The starting design is a 66-residue minibinder modelled against a bacterial 2-pyrone-4,6-dicarboxylate hydrolase. Its first helix lies across a surface made mostly of loops and supplies most of the contacts, while its second helix rests along one loop rich in proline and threonine.

Target sequence: MTASSVPHSSSVERPRPALPDNACDAHLHILDARFAPAIAGTPTPTHMTWDDYGLLQKHLGSSRAVIVQAKHYGFDNACLLDAIARSQGKARGIAVVATDISDRELERLDQAGVRGLRFSLWNNANAVASWDTLAPLAARIAELGWHIQLHAAADQLVAHERLIAHLPTPLVIDHMGRLPPHAGLAHPAALLLRRWLEAGKTWIKLSGAYLNSDSGAPNYAPTLETARQMVQWAPTRMFWGSDWPHITEQHKPDDAQLVNLLNDWAGEHRQTILVDNPAYFYGFTD

Starting binder: MLTKKERYVYSNAFEFMAYDGLGLRVEGDKAISPDGSVVLDVNDPDSAAEAIRLYSAFLERQEAAQ

All structures here are computed, and each mutation's effect is inferred from a model's prediction of the interface rather than measured. Every mutant is built on the current lead and compared with it, beginning with the starting design.

## E15I/L59I

Binder E15 forms a salt bridge with target K71 and a hydrogen bond to target N123, while binder L59 lies against target P43 and P45. What does isoleucine do in both places?

Predicted binding is weaker, and the starting design stays. I59 keeps the proline contacts, but I15 trades its polar partners for contact with target N126, and the binder shifts. The lost charge pair is a plausible cause, though the two mutations cannot be separated.

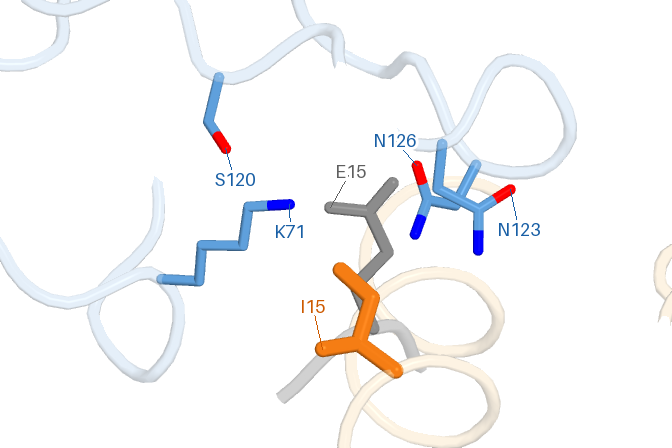
E15I near target K71, N123 and N126, with the old side chain in gray, the new one in orange and target residues in blue. The close-ups each come from a single predicted structure, whose polar contacts are dashed; a bond that most other predictions lack is treated as absent in the text.

## N12S

Binder N12, in the first helix, only grazes target K71 and N126. How does a smaller polar side chain fare here?

It gives stronger predicted binding, and N12S joins the current lead. The serine hydrogen-bonds to the backbone of target K71. Its short reach probably places the hydroxyl where the longer asparagine could not settle its amide.

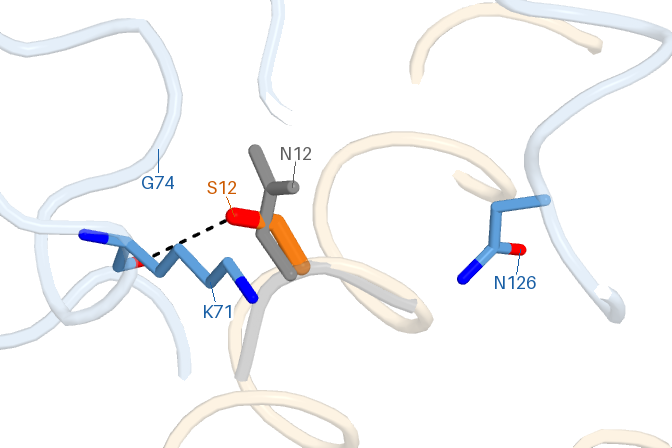
N12S with target K71, G74 and N126.

## F16L/Y55R

Binder F16 nestles among target L31, P45, K71, H72 and I247, and binder Y55 covers target P43 and P45. What follows when these rings become leucine and arginine?

Predicted binding is much weaker, and the pair is dropped. The model cannot place the binder reliably, so there are no new contacts to read. Leucine may underfill the pocket, and arginine may suit the prolines poorly; either could be responsible.

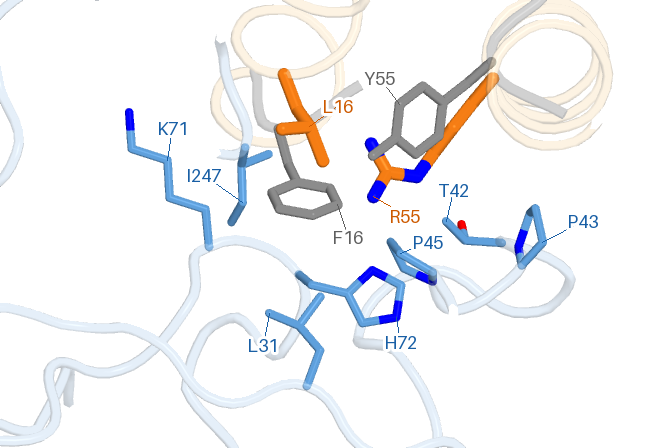
F16L/Y55R with target L31, P43, P45, K71, H72 and I247.

## I52Q/F58W

In the binder's second helix, I52 meets target G41 and T42, and F58 meets target Q250. What comes of a polar side chain at the first site and a larger ring at the second?

The mutant is set aside, with far weaker predicted binding. Q52 gains hydrogen bonds to target T42 and the backbone of target A40, but W58 hardly reaches target Q250. Elsewhere, the lead's salt bridge from binder K5 to target D100 and its hydrogen bond from binder E63 to target T46 disappear. New bonds in one place may not repay losses across the interface.

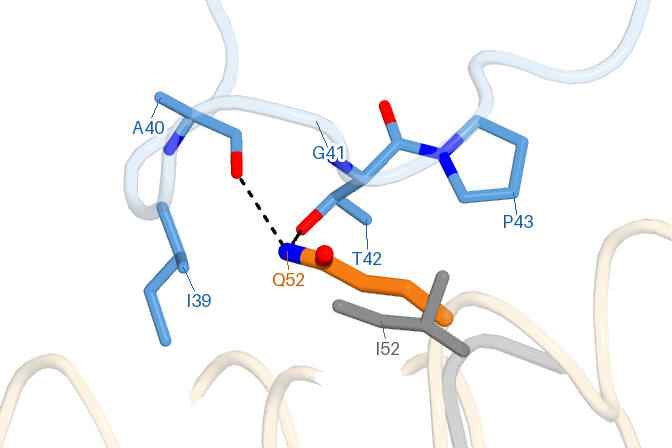
I52Q beside target A40, G41, T42 and P43.

## Y55F

Binder Y55 sits against target P43 and P45. What is the effect of removing just its hydroxyl?

Predicted binding weakens, so tyrosine stays. F55 touches target T42 and P43 but no longer P45, and binder S11 loses a hydrogen bond to target N126. The hydroxyl had no evident hydrogen bond to the target, so it may help by extending or positioning the ring.

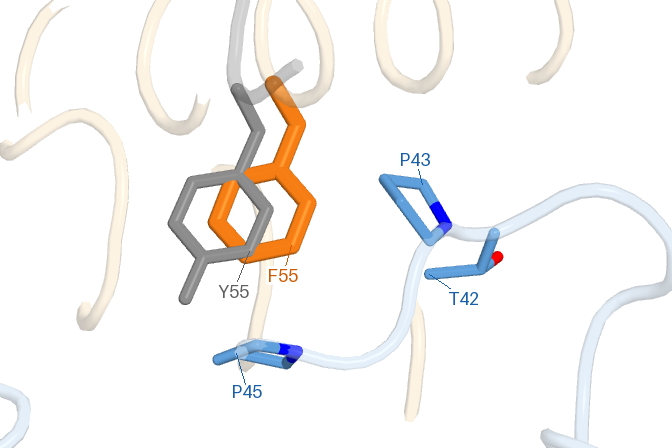
Y55F with target T42, P43 and P45.

## Y8R/Q62W

Binder Y8 leans on target F75 and V96, while binder Q62 just brushes target Q250. How do arginine and tryptophan do in their places?

They leave predicted binding much weaker and are not kept. No dependable arrangement of the complex emerges. Putting a charge against a hydrophobic patch is a likely cost, although the bulky tryptophan could also interfere.

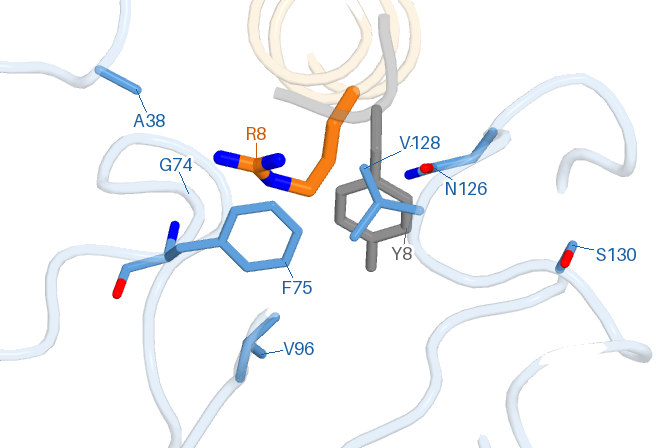
Y8R near target F75, V96 and S130.

## E15R/E63Q

Binder E15 pairs with target K71, and binder E63 hydrogen-bonds to target T46. What happens when the first charge is reversed and the second neutralized?

Predicted binding falls sharply, and the current lead stands. The binder's position becomes uncertain. Arginine would face a lysine of like charge, which fits a preference for an acid at position 15, but E63Q may share the responsibility.

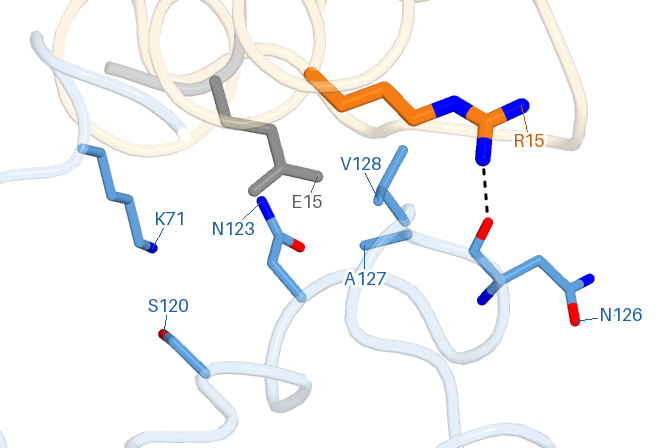
E15R near target K71, N123 and N126.

## D20I

Binder D20 also forms a salt bridge with target K71, and it touches target T248. What does a hydrophobic side chain make of this site?

Far weaker predicted binding rules it out. I20 still touches target T248, but the salt bridge is gone, the binder shifts, and binder S12 loses its bond to the target backbone. The aspartate appears to help hold the whole helix in place.

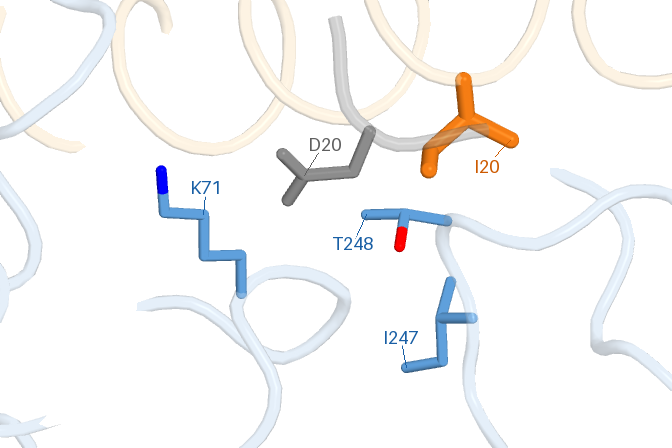
D20I with target K71, I247 and T248.

## Y8F/S11V

Binder Y8 contacts target F75 and V96, and binder S11 hydrogen-bonds to target N126. Both mutations remove a hydroxyl, so which way does the prediction move?

Predicted binding is stronger, and both enter the current lead. F8 keeps the tyrosine's partners, V11 rests against target A125 and N126, and binder V9 gains contact with target I39. Better nonpolar packing plausibly outweighs the lost hydrogen bond, though neither mutation can take the credit alone.

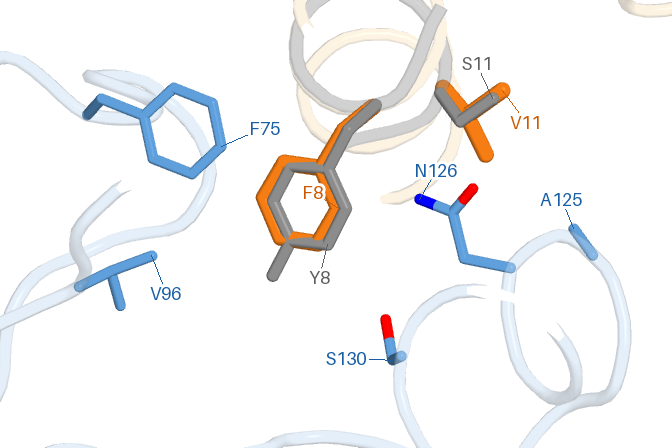
Y8F/S11V with target F75, V96, A125 and N126.

## Y10L/D20T

Binder Y10 now only skims target I39, while binder D20 holds its salt bridge with target K71. What changes with leucine and a small, neutral threonine?

The pair makes predicted binding much weaker and is discarded. L10 remains marginal, and T20 keeps only the contact with target T248. The binder shifts, with its F16 losing target L31. The resemblance to D20I suggests that polarity cannot replace the charge, though Y10L may contribute.

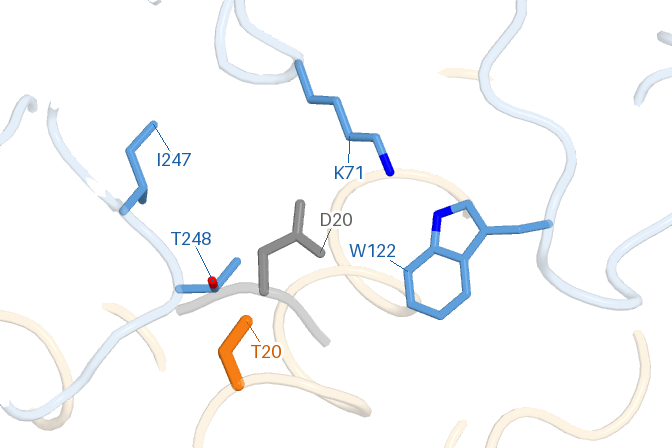
D20T with target K71, W122 and T248.

## F8Q/V26Y

Binder F8 lies on target F75 and V96, and binder V26, on a strand, touches target N123. What results from glutamine at the first site and tyrosine at the second?

Predicted binding drops steeply, leaving the lead unchanged. Y26 keeps the same partner as valine, whereas Q8 retains target F75 but loses V96. A polar, flexible side chain probably covers this patch less well than a ring, although its effect is not isolated.

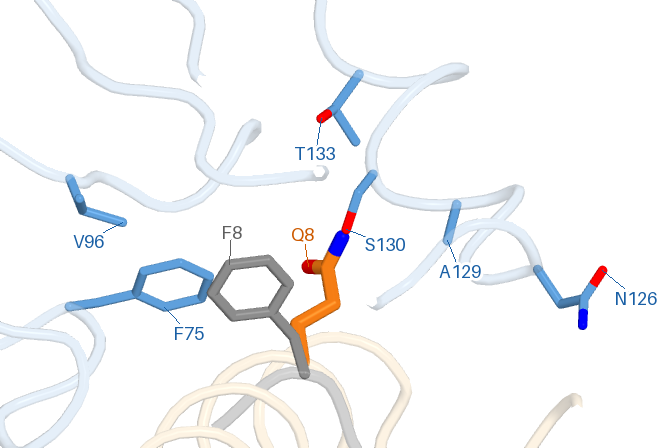
F8Q near target F75, V96 and S130.

## D20Y

Binder D20 bridges to target K71 beside target T248. How does a large aromatic side chain compare?

It is much weaker in predicted binding, and aspartate remains. The model finds no convincing placement for this mutant. Crowding may play a part, but what isoleucine, threonine and tyrosine all lack is the negative charge.

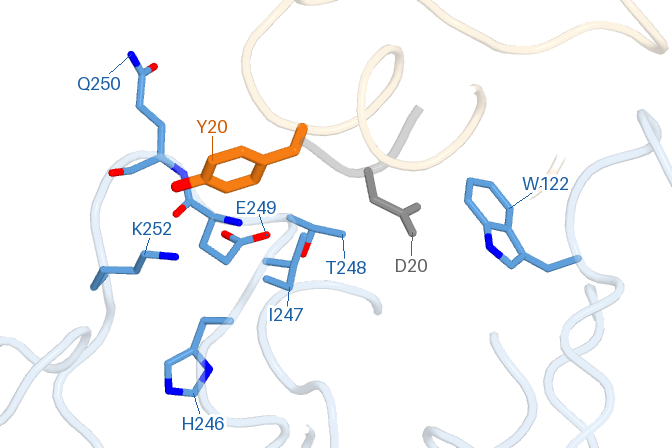
D20Y laid onto the current lead's pose, near target W122, I247, T248 and Q250.

## K5Y

Near the start of the first helix, binder K5 runs along target F75 and A98 and forms a salt bridge with target D100. What does a ring do here?

Predicted binding weakens greatly, so lysine is retained. Y5 contacts target I39 and F75, leaving A98 and D100 behind, and binder F8 and F16 lose target V96 and L31, respectively. Lysine seems to suit the site by offering both a nonpolar stem and a charged tip.

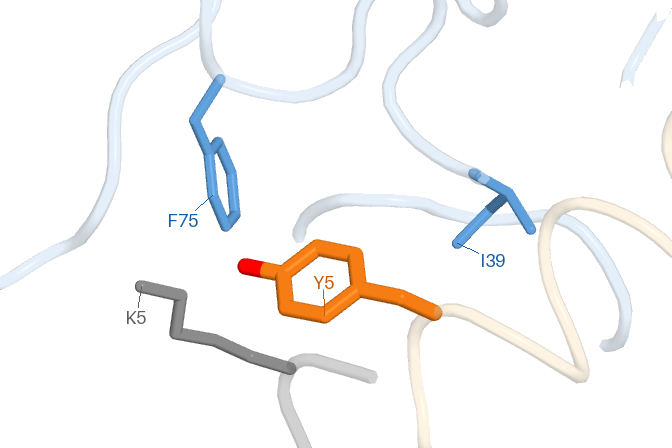
K5Y with target I39 and F75, the old binder laid onto the new pose.

## F8Y/F16L

Binder F8 touches target F75 and V96, and binder F16 fills the pocket lined by target L31, P45, K71, H72 and I247. What if position 8 returns to tyrosine while position 16 becomes leucine?

Much weaker predicted binding follows, and neither is adopted. Y8 loses target V96, and L16 reaches only target K71 and H72. Since earlier leads accommodated tyrosine at position 8, the underfilled pocket is the likelier cause, though F16L is never tested alone.

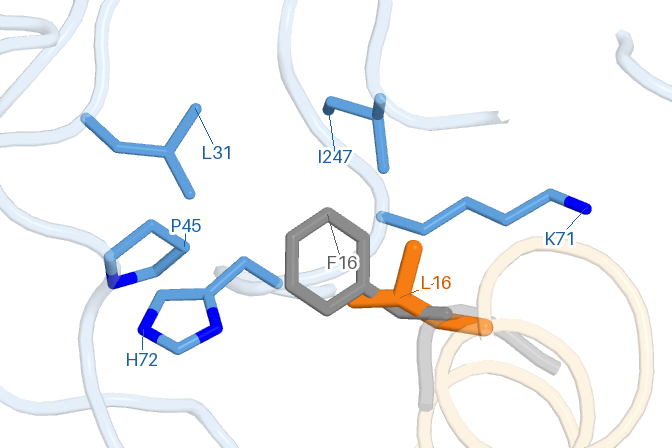
F16L with target L31, P45, K71, H72 and I247.

## K5A

Binder K5 spans target F75, A98 and D100. What happens when it is trimmed to a methyl group?

Predicted binding is far weaker, and the lead holds. The binder has no well-defined position in the model. With both a large and a small neutral replacement faring poorly, lysine's reach and charge probably matter.

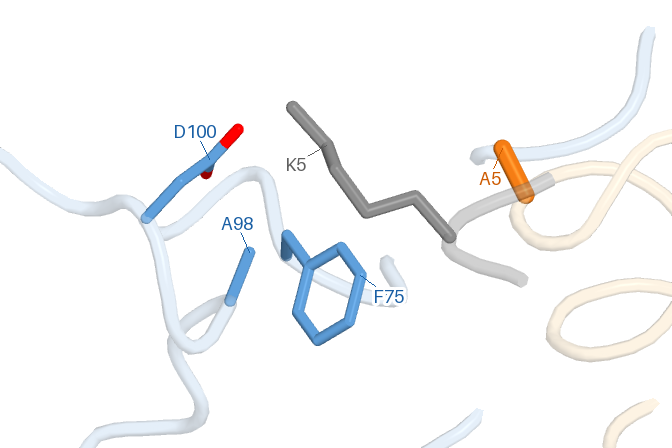
K5A laid onto the current lead's pose, with target F75, A98 and D100.

## What the target asks of a binder

The best design overall carries Y8F/S11V/N12S. Its predicted binding is much stronger than that of the starting design, and its interface is modelled with confidence.

Final binder: MLTKKERFVYVSAFEFMAYDGLGLRVEGDKAISPDGSVVLDVNDPDSAAEAIRLYSAFLERQEAAQ

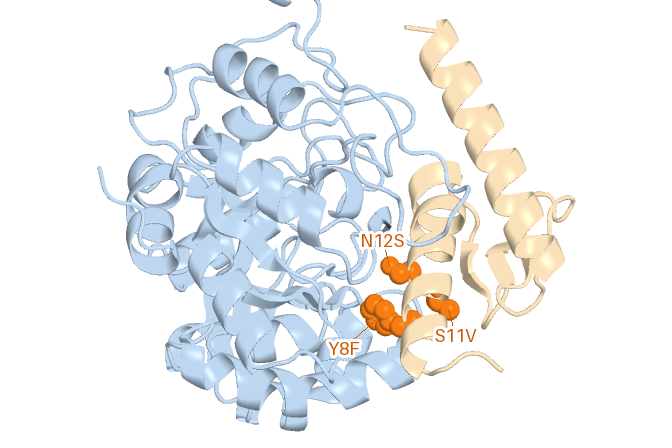
The final complex, with the target in pale blue, the binder in pale orange and the side chains that differ from the start as orange spheres.

The predictions favor a first helix held by complementary charges: binder K5 facing target D100, and binder D20 and probably E15 facing target K71. Binder S12 adds a short hydrogen bond to that lysine's backbone.

Around these polar contacts, the predictions favor close packing. On the binder, that means phenylalanine at 8 against target F75 and V96 together with valine at 11 against target A125 and N126. It also means phenylalanine at 16 in the pocket by target L31 and I247, and tyrosine at 55 across target P43 and P45.

They argue against neutral replacements at binder positions 5 and 20, and against removing the hydroxyl at 55. With less certainty, because these mutations came in pairs, they also disfavor losing the acid at 15, shrinking the side chain at 16, or putting glutamine or arginine at 8.